An antibody Fv against a RelE/ParE family toxin

The antibody covers a surface of helices and a short strand on a type II toxin-antitoxin system RelE/ParE family toxin from Bacillales. Lysines and acidic side chains crowd this surface, alongside a small hydrophobic patch.

Target sequence: MPEYKVKIRKPAAKYYEKLPAKLKNKVKDVINQLRENPYAIPNVKPLEGSEHDDFRIRIGSLRLLYRIQNNTLIIIVLDLGPRGDIYK

Starting antibody: VH: QVQLVQSGAEVKKPGASVKVSCKAFGYTFTSYRMHWVRQAPGQGLEWVGWIRPSDGGTNYAQKFQGRVTMTRDTSISTAYMELSRLRSDDTAVYYCARYDSFANSLDIWGQGTMVTVSS VL: DIQMTQSPSSVSASVGDRVTIACRASESVDDYLNWYQQRPGKAPQLLIYAASNLESGVPSRFSGSGSGTDFTLTINSLQPEDFATYYCQQHRRTPVTFGGGTKLEIK

Structure prediction before any mutation:
């Protein structure tokens, strides 16, 4: 059972910090779950055609792109999904 | 709101045991490890260990191995730390703190539980 | 075990001053370095994570820098509520270890 560490790429961290508290909490919940078992989260979709362990998951209206590499969970992208009219 | 609420102060004699509780509110208890950190009067912070609430897995600082037991009850979102064979230098405030893997840090702390060990 | 050394152990300063606190690790902790503030009689609060990122709600007068073994916390334009004890903490390896603390006092 490997011990995963989490790394957050700067653009994802920046986007996260702008979120309302409720969405921040949802993102934290998902990332903490992924750290404990990055392969057992429902609705995870591997990226098509990738030669890397790259995955995409939905967190409410948000999309999360992450990579599993060397026992590290790398958060690459966090952004809004196609429901942009909700944020207005 | 996210918060951790700990049990009240305890006064114990040397050789006794103490069990401190930490109840979580406003977040998914089983998603985050719970750490325990203590602070003797006028001193710095000392890590005791962590528990993973999802499966009860633990990791203890070597200093406390054999004297500390961490448990949880997921039905009431509560973590516990029990310290046995108390001695006077166990007198401290004991904190629970949530570990957030997003920030790799202890982002939410309980208010602390004073444990006094005196003869 | 990774030992964390803070300096100075205490500092006296006035409201409006700039203060810098140092933290050194006995081996590289990469950016797995956090800063906490503890006001008297209160639990610690997270200020800075991953060496340089401000936790939500932390005023912009706080900043962190460094990587590897040498880290600093800087407070620009001190406010009355900043007089507290500050701890660095590494989470690269268990056991988790804290610096000895830096007490910031009003001059």

The structures and binding outcomes described here are all predictions, untested by experiment. Heavy-chain residues carry the prefix H:, light-chain residues carry L:, and target residues have no prefix. Numbering runs sequentially along each chain and follows no antibody scheme.

In the starting model, CDR-H1 and CDR-H3 lie against the helix bearing K28, D29 and N32, while the light chain reaches E17 and the strand residues K5 and K7. Each mutant is made from, and compared with, the parent sequence, meaning the best design up to that point.

The first mutant carries H:S31Y in CDR-H1, where the serine forms a hydrogen bond to Q33. Predicted affinity rises sharply. The tyrosine gives up that bond and instead rests against D29 and Q33, which lie a helical turn apart; elsewhere, L:S56 loses its hydrogen bond to E17. A broad ring probably covers this stretch of helix better than a small polar group can. The mutant becomes the parent sequence.

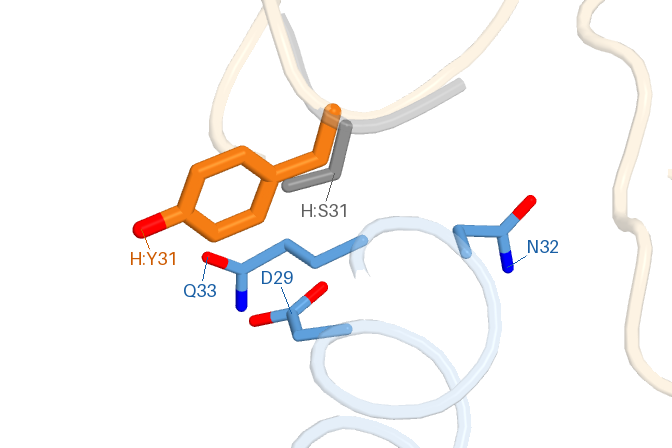
H:S31Y is shown with the old side chain in gray, the new one in orange, and target residues D29, N32 and Q33 in blue. These views use one predicted model apiece and draw its polar contacts as dashes; the description keeps to bonds found in a majority of the models.

The replacement H:F102Y adds a hydroxyl to the CDR-H3 ring that sits among I8, Y16, V27 and I31. The mutant ranks worse and is set aside. Tyrosine still meets I8, Y16 and I31 but loses V27, which suggests that this hydrophobic patch accommodates a polar tip poorly.

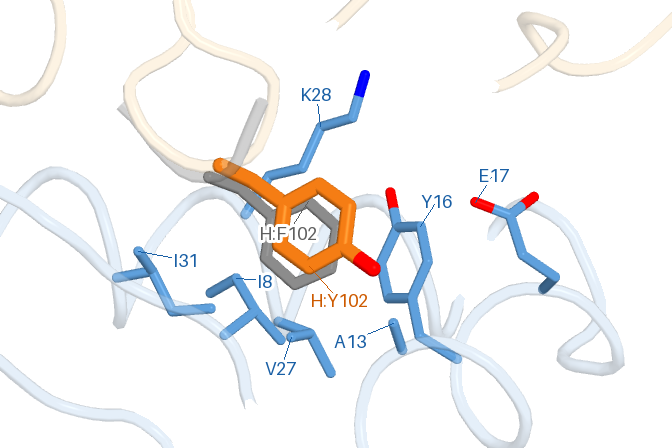
H:F102Y is shown among target residues that include I8, Y16, V27 and I31.

H:Y32S, H:D100H and H:F102W are made together. In the parent sequence, H:Y32 of CDR-H1 lies against K28, D29 and N32 and hydrogen bonds to D29. In CDR-H3, H:D100 forms a salt bridge with K28 and a hydrogen bond to N32, and H:F102 occupies the hydrophobic patch. The predicted loss is large. The antibody can no longer be placed reliably on the target, so no new contacts can be described. Removing a ring, removing a charge and enlarging a packed side chain could each contribute.

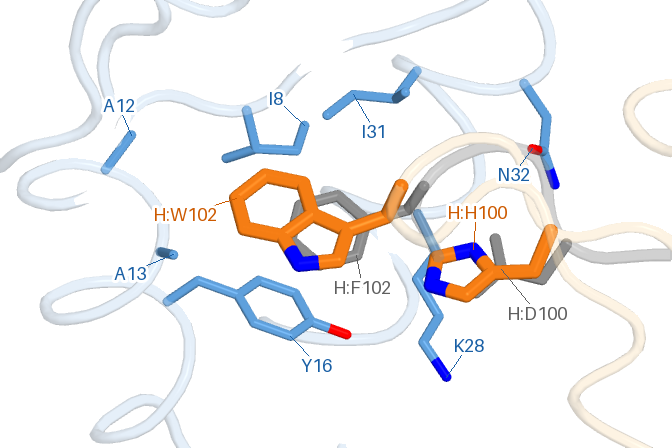
H:F102W and H:D100H are shown with target residues including I8, Y16, K28, I31 and N32.

Another mutant combines H:Y31S, H:R52K and L:P95K. The tyrosine covers D29 and Q33, the CDR-H2 arginine leans on E36, and the CDR-L3 proline has no lasting contact with the target. Predicted affinity falls. The serine recovers its hydrogen bond to Q33 and H:T28 gains one to D29, while H:K52 only grazes E36. Undoing the earlier tyrosine replacement is a likely cause, although the other changes may share in the result.

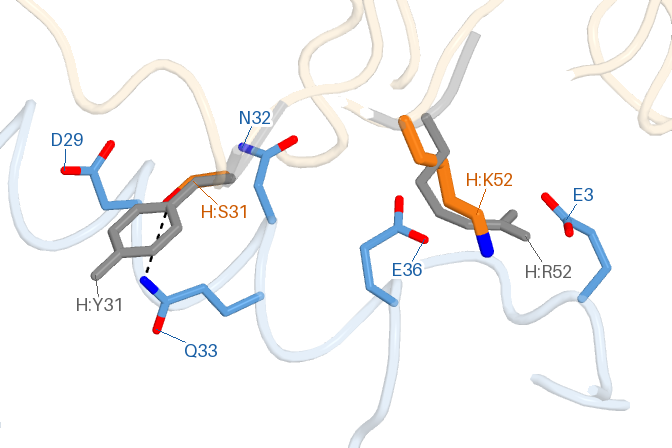
H:Y31S and H:R52K are shown with target residues E3, D29, N32, Q33 and E36.

Next come H:G57N, H:S101F and H:F102I. The CDR-H2 glycine makes no regular target contact. H:S101, in CDR-H3, fits against N32 and R35 and hydrogen bonds to N32 through both backbone and side chain, next to H:F102 in its hydrophobic patch. The modelled interface deteriorates greatly. H:N57 adds no contact, H:F101 lacks the side-chain bond, and H:I102 trades V27 for K28. Contacts with the strand also disappear, between H:N104 and V6, L:D31 and K7, and L:Y32 and K5. Reshaping these adjacent loop residues may disturb how the whole antibody sits.

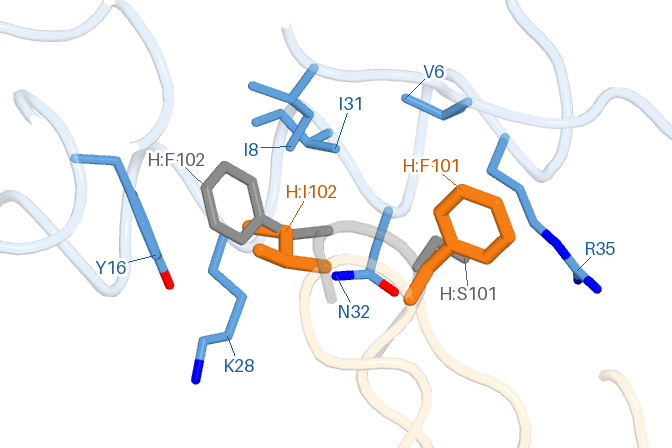
H:F102I and H:S101F are shown with target residues including I8, Y16, K28, I31, N32 and R35.

H:S101H changes only the serine that bonds to N32 and lies beside R35. Predicted affinity is much lower. Histidine retains the packing and the backbone bond, but not the side-chain bond to N32. The salt bridges from H:R33 to E36 and from L:D31 to K7 are lost, as is the backbone bond from L:H91 to K5. New contacts from H:Y31 to N32 and Q33, and from H:S54 to E36, apparently do not compensate. The ring may force the surrounding interface to shift.

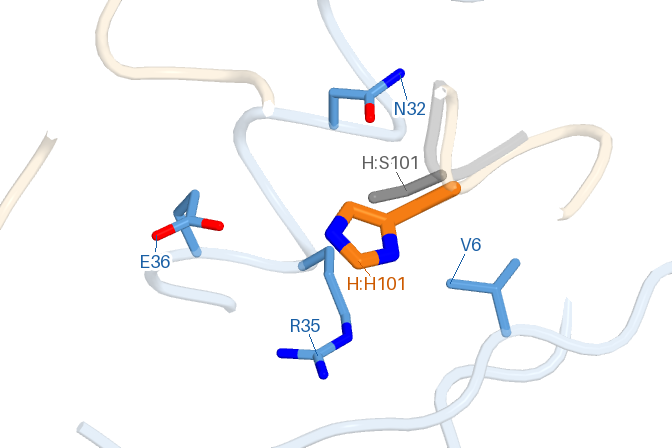
H:S101H is shown beside target residues V6, N32, R35 and E36.

H:Y32F removes the hydroxyl from the tyrosine that lies across K28, D29 and N32 and hydrogen bonds to the side chain and backbone of D29. The result is a large predicted loss. Phenylalanine touches the same residues, but the hydrogen bonding is gone. Because the packing survives, the comparison points to the hydroxyl as an important anchor on D29.

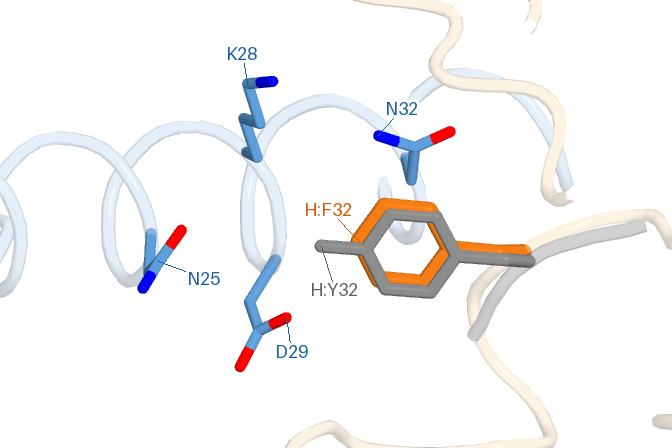
H:Y32F is shown beside target residues N25, K28, D29 and N32.

H:Y31A, H:F102I and L:N53T alter, respectively, the ring over D29 and Q33, the ring in the hydrophobic patch, and a CDR-L2 asparagine that just brushes E17. This combination ranks worse. The alanine touches N32 and Q33, the isoleucine meets Y16, K28 and I31 but misses I8 and V27, and the threonine makes no consistent contact. H:T28 gains packing and hydrogen bonding with D29, whereas H:S101 stops packing against N32 and the links from H:N104 to V6 and L:D31 to K7 break. Reduced aromatic coverage is a plausible cause, but the replacements cannot be weighed separately.

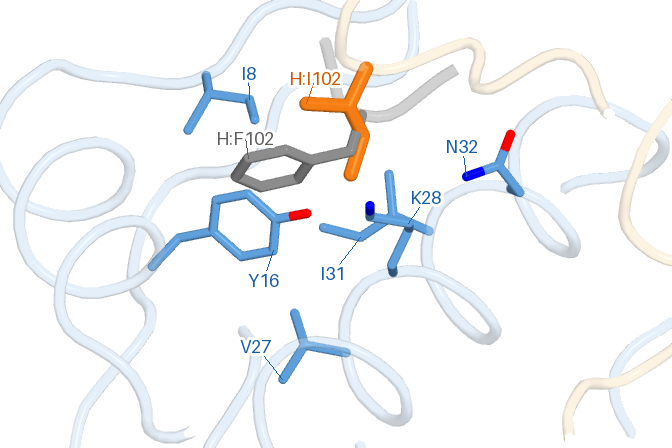
H:F102I is shown among target residues I8, Y16, V27, K28, I31 and N32.

H:S101F is now made alone, at the serine beside N32 and R35. Predicted affinity is lower. Phenylalanine lies against both residues and preserves the backbone bond to N32, but it has no hydroxyl to supply the side-chain bond. That missing bond probably accounts for some of the loss. The steeper decline of the earlier mutant containing H:S101F suggests that its other replacements added to the cost.

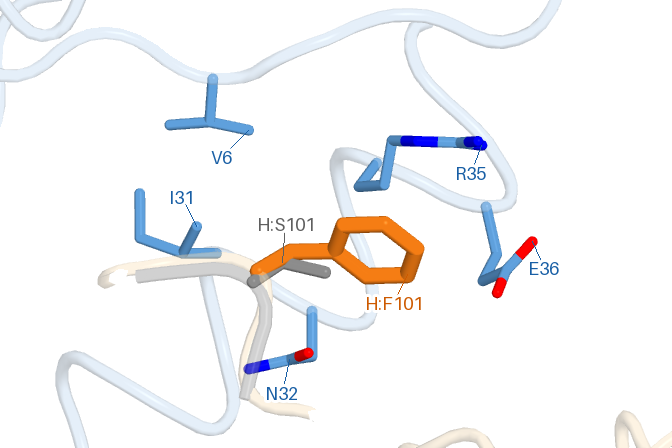
H:S101F is shown with target residues V6, I31, N32, R35 and E36.

H:S101Q puts a longer, flexible polar side chain in place of the same N32-bonded serine. The mutant ranks far worse, and its model gives no trustworthy arrangement of the complex. There are thus no contacts to explain the result, though an ability to form hydrogen bonds seems insufficient here without the compact shape of serine.

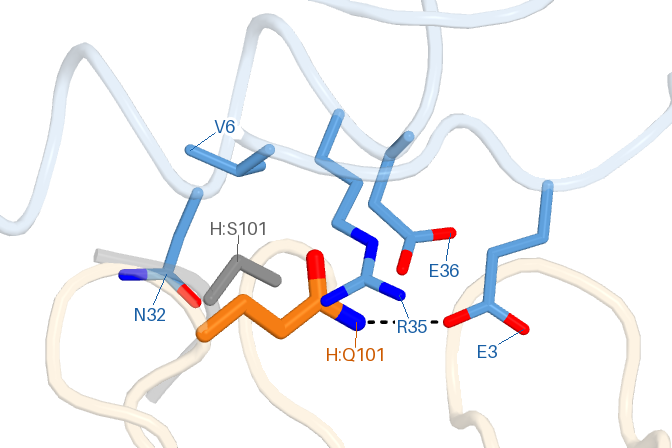
H:S101Q is shown with target residues E3, V6, N32, R35 and E36.

In CDR-L3, L:R92Y replaces an arginine whose backbone forms a hydrogen bond to K5. The modelled interface improves. Tyrosine keeps that bond and also lays its side chain against K5. Nearby, L:D30 gains a salt bridge with K7, L:Y32 shifts its packing from K7 to V6, and L:H91 loses its backbone bond to K5. A neutral ring probably suits this lysine-bearing strand because it can cover the hydrocarbon part of a lysine without repelling its charge. This mutant is the new parent sequence.

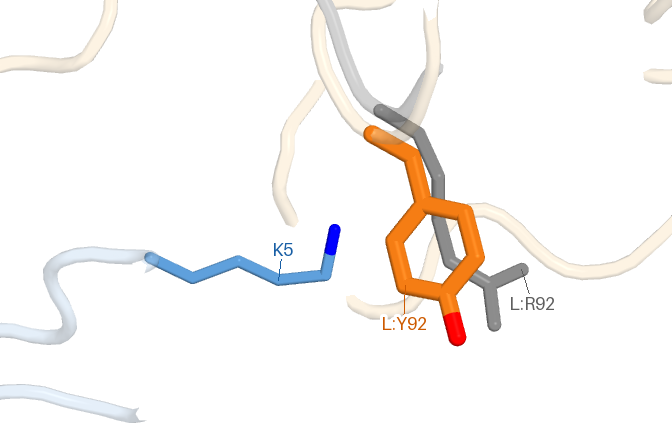
L:R92Y is shown next to target residue K5.

H:Y99L, L:N53W and L:H91N change residues with little hold on the target. H:Y99 of CDR-H3 grazes N32 and R35, L:N53 now lightly touches A13, and L:H91 of CDR-L3 has no persistent contact. Predicted affinity is higher. The tryptophan spreads across K10, A13, K14 and E17, while H:L99 remains marginal, L:N91 makes no regular contact, and L:Y32 stops packing against V6. The indole's coverage of the helix is a plausible source of the gain, although no mutant tests it alone. All three replacements pass into the parent sequence.

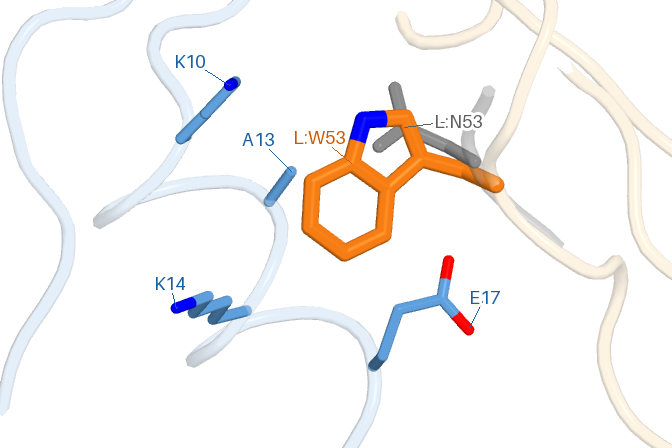
L:N53W is shown with target residues K10, A13, K14 and E17.

H:S101F is tried again in this background, where the serine hydrogen bonds to R35 as well as N32. The modelled interface deteriorates. The ring keeps the packing and the backbone bond but forfeits the side-chain hydrogen bonding, and L:Y49 no longer packs against E17. The preference for serine thus holds in both backgrounds, probably because of its hydroxyl.

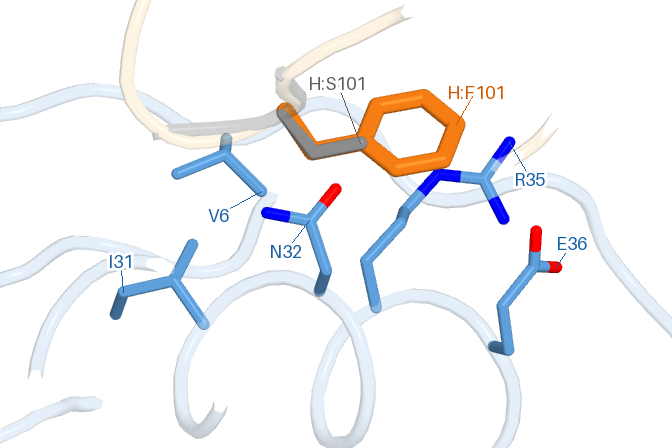
H:S101F is shown near target residues V6, I31, N32, R35 and E36.

H:R33Y replaces a CDR-H1 arginine with mixed surroundings: it forms salt bridges with E3 and E36 but sits close to the positive charge of R35. The outcome is a predicted loss. Tyrosine hydrogen bonds to E3 and rests against E3 and R35, and H:S54 gains a hydrogen bond to E36. The salt bridges appear to be worth more than these contacts and the relief from repulsion combined.

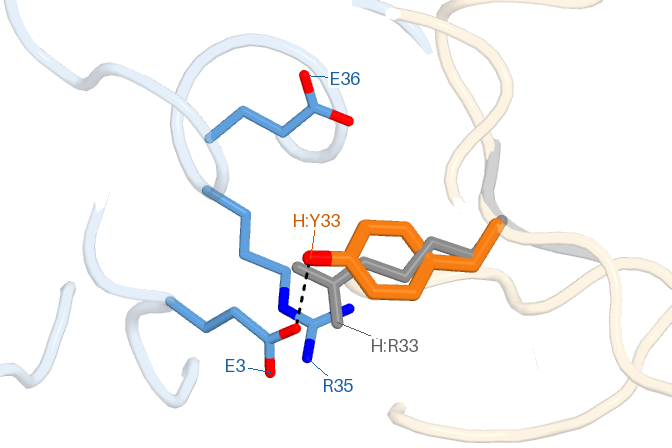
H:R33Y is shown with target residues E3, R35 and E36.

H:Y31F, H:D100E and H:S101R together change the ring over D29 and Q33, the aspartate that holds K28 and N32, and the serine bonded to N32 and R35. Predicted affinity falls steeply, and the position of the antibody becomes too uncertain to assign contacts. A long cation beside R35 is a reasonable suspect, given the other results at H:101, but the longer acid and the missing hydroxyl may also matter.

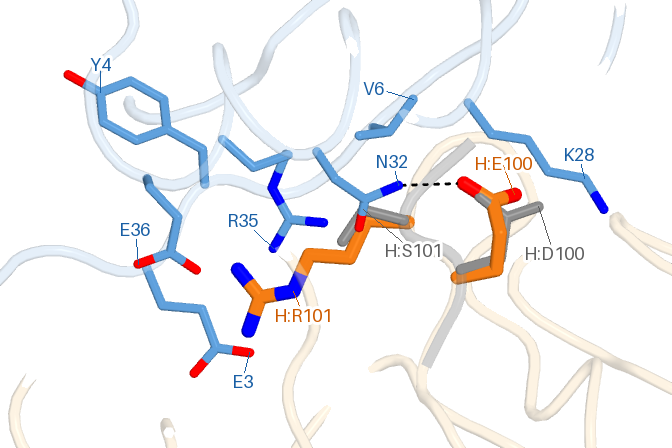
H:S101R and H:D100E are shown with target residues including K28, N32, R35 and E36.

H:R52K, made alone, shortens the CDR-H2 side chain that now forms a salt bridge with E3 and lies against E36. Predicted affinity is essentially unchanged, and the parent sequence is retained. Lysine loses the bridge and only skims E36, so those contacts seem to count for little, at least while the positive charge remains. This also fits the idea that H:Y31S was the costlier replacement when the two appeared together.

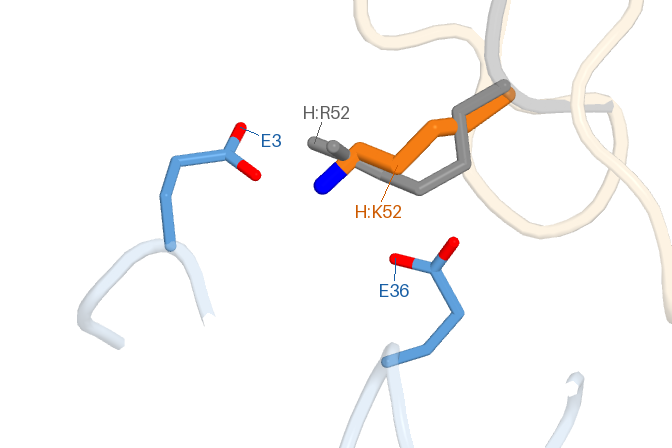
H:R52K is shown with target residues E3 and E36.

The best design of the series carries H:S31Y, H:Y99L, L:N53W, L:H91N and L:R92Y. It ranks far better than the starting antibody, and its interface is predicted with confidence.

Final antibody: VH: QVQLVQSGAEVKKPGASVKVSCKAFGYTFTYYRMHWVRQAPGQGLEWVGWIRPSDGGTNYAQKFQGRVTMTRDTSISTAYMELSRLRSDDTAVYYCARLDSFANSLDIWGQGTMVTVSS VL: DIQMTQSPSSVSASVGDRVTIACRASESVDDYLNWYQQRPGKAPQLLIYAASWLESGVPSRFSGSGSGTDFTLTINSLQPEDFATYYCQQNYRTPVTFGGGTKLEIK

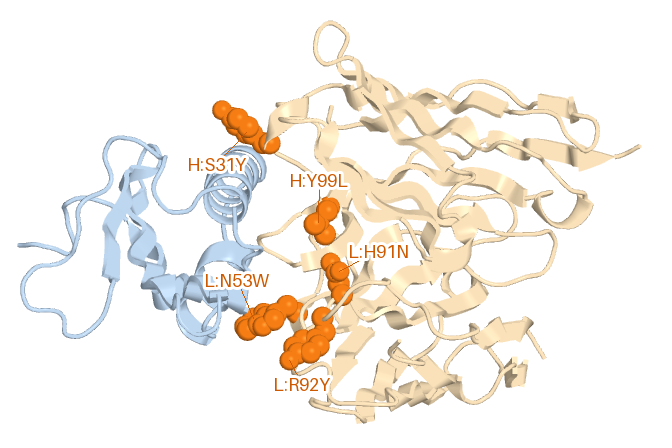
The whole final complex is shown with the target in pale blue, the antibody in pale orange, and side chains that differ from the start as orange spheres.

The predictions favor a binder with closely fitted polar contacts along the helix from K28 to E36. H:Y32 needs its hydroxyl for D29, H:S101 offers a small hydrogen-bonding side chain to N32 and R35, and H:R33 supplies a positive charge for E3 and E36. H:D100 and H:D107 pair with K28, although neither is tested alone. Beside these, the patch of I8, Y16, V27 and I31 is best served by the nonpolar ring of H:F102.

Around this core, the models favor aromatic side chains that cover more of the target: tyrosine at H:31 over D29 and Q33, tyrosine at L:92 against K5 and, less certainly, tryptophan at L:53 across the helix from K10 to E17. H:52 accepts either arginine or lysine. The changes to avoid, on these predictions, are enlarging H:101, removing the hydroxyl at H:32, adding one at H:102, and trading the charge at H:33 for a ring.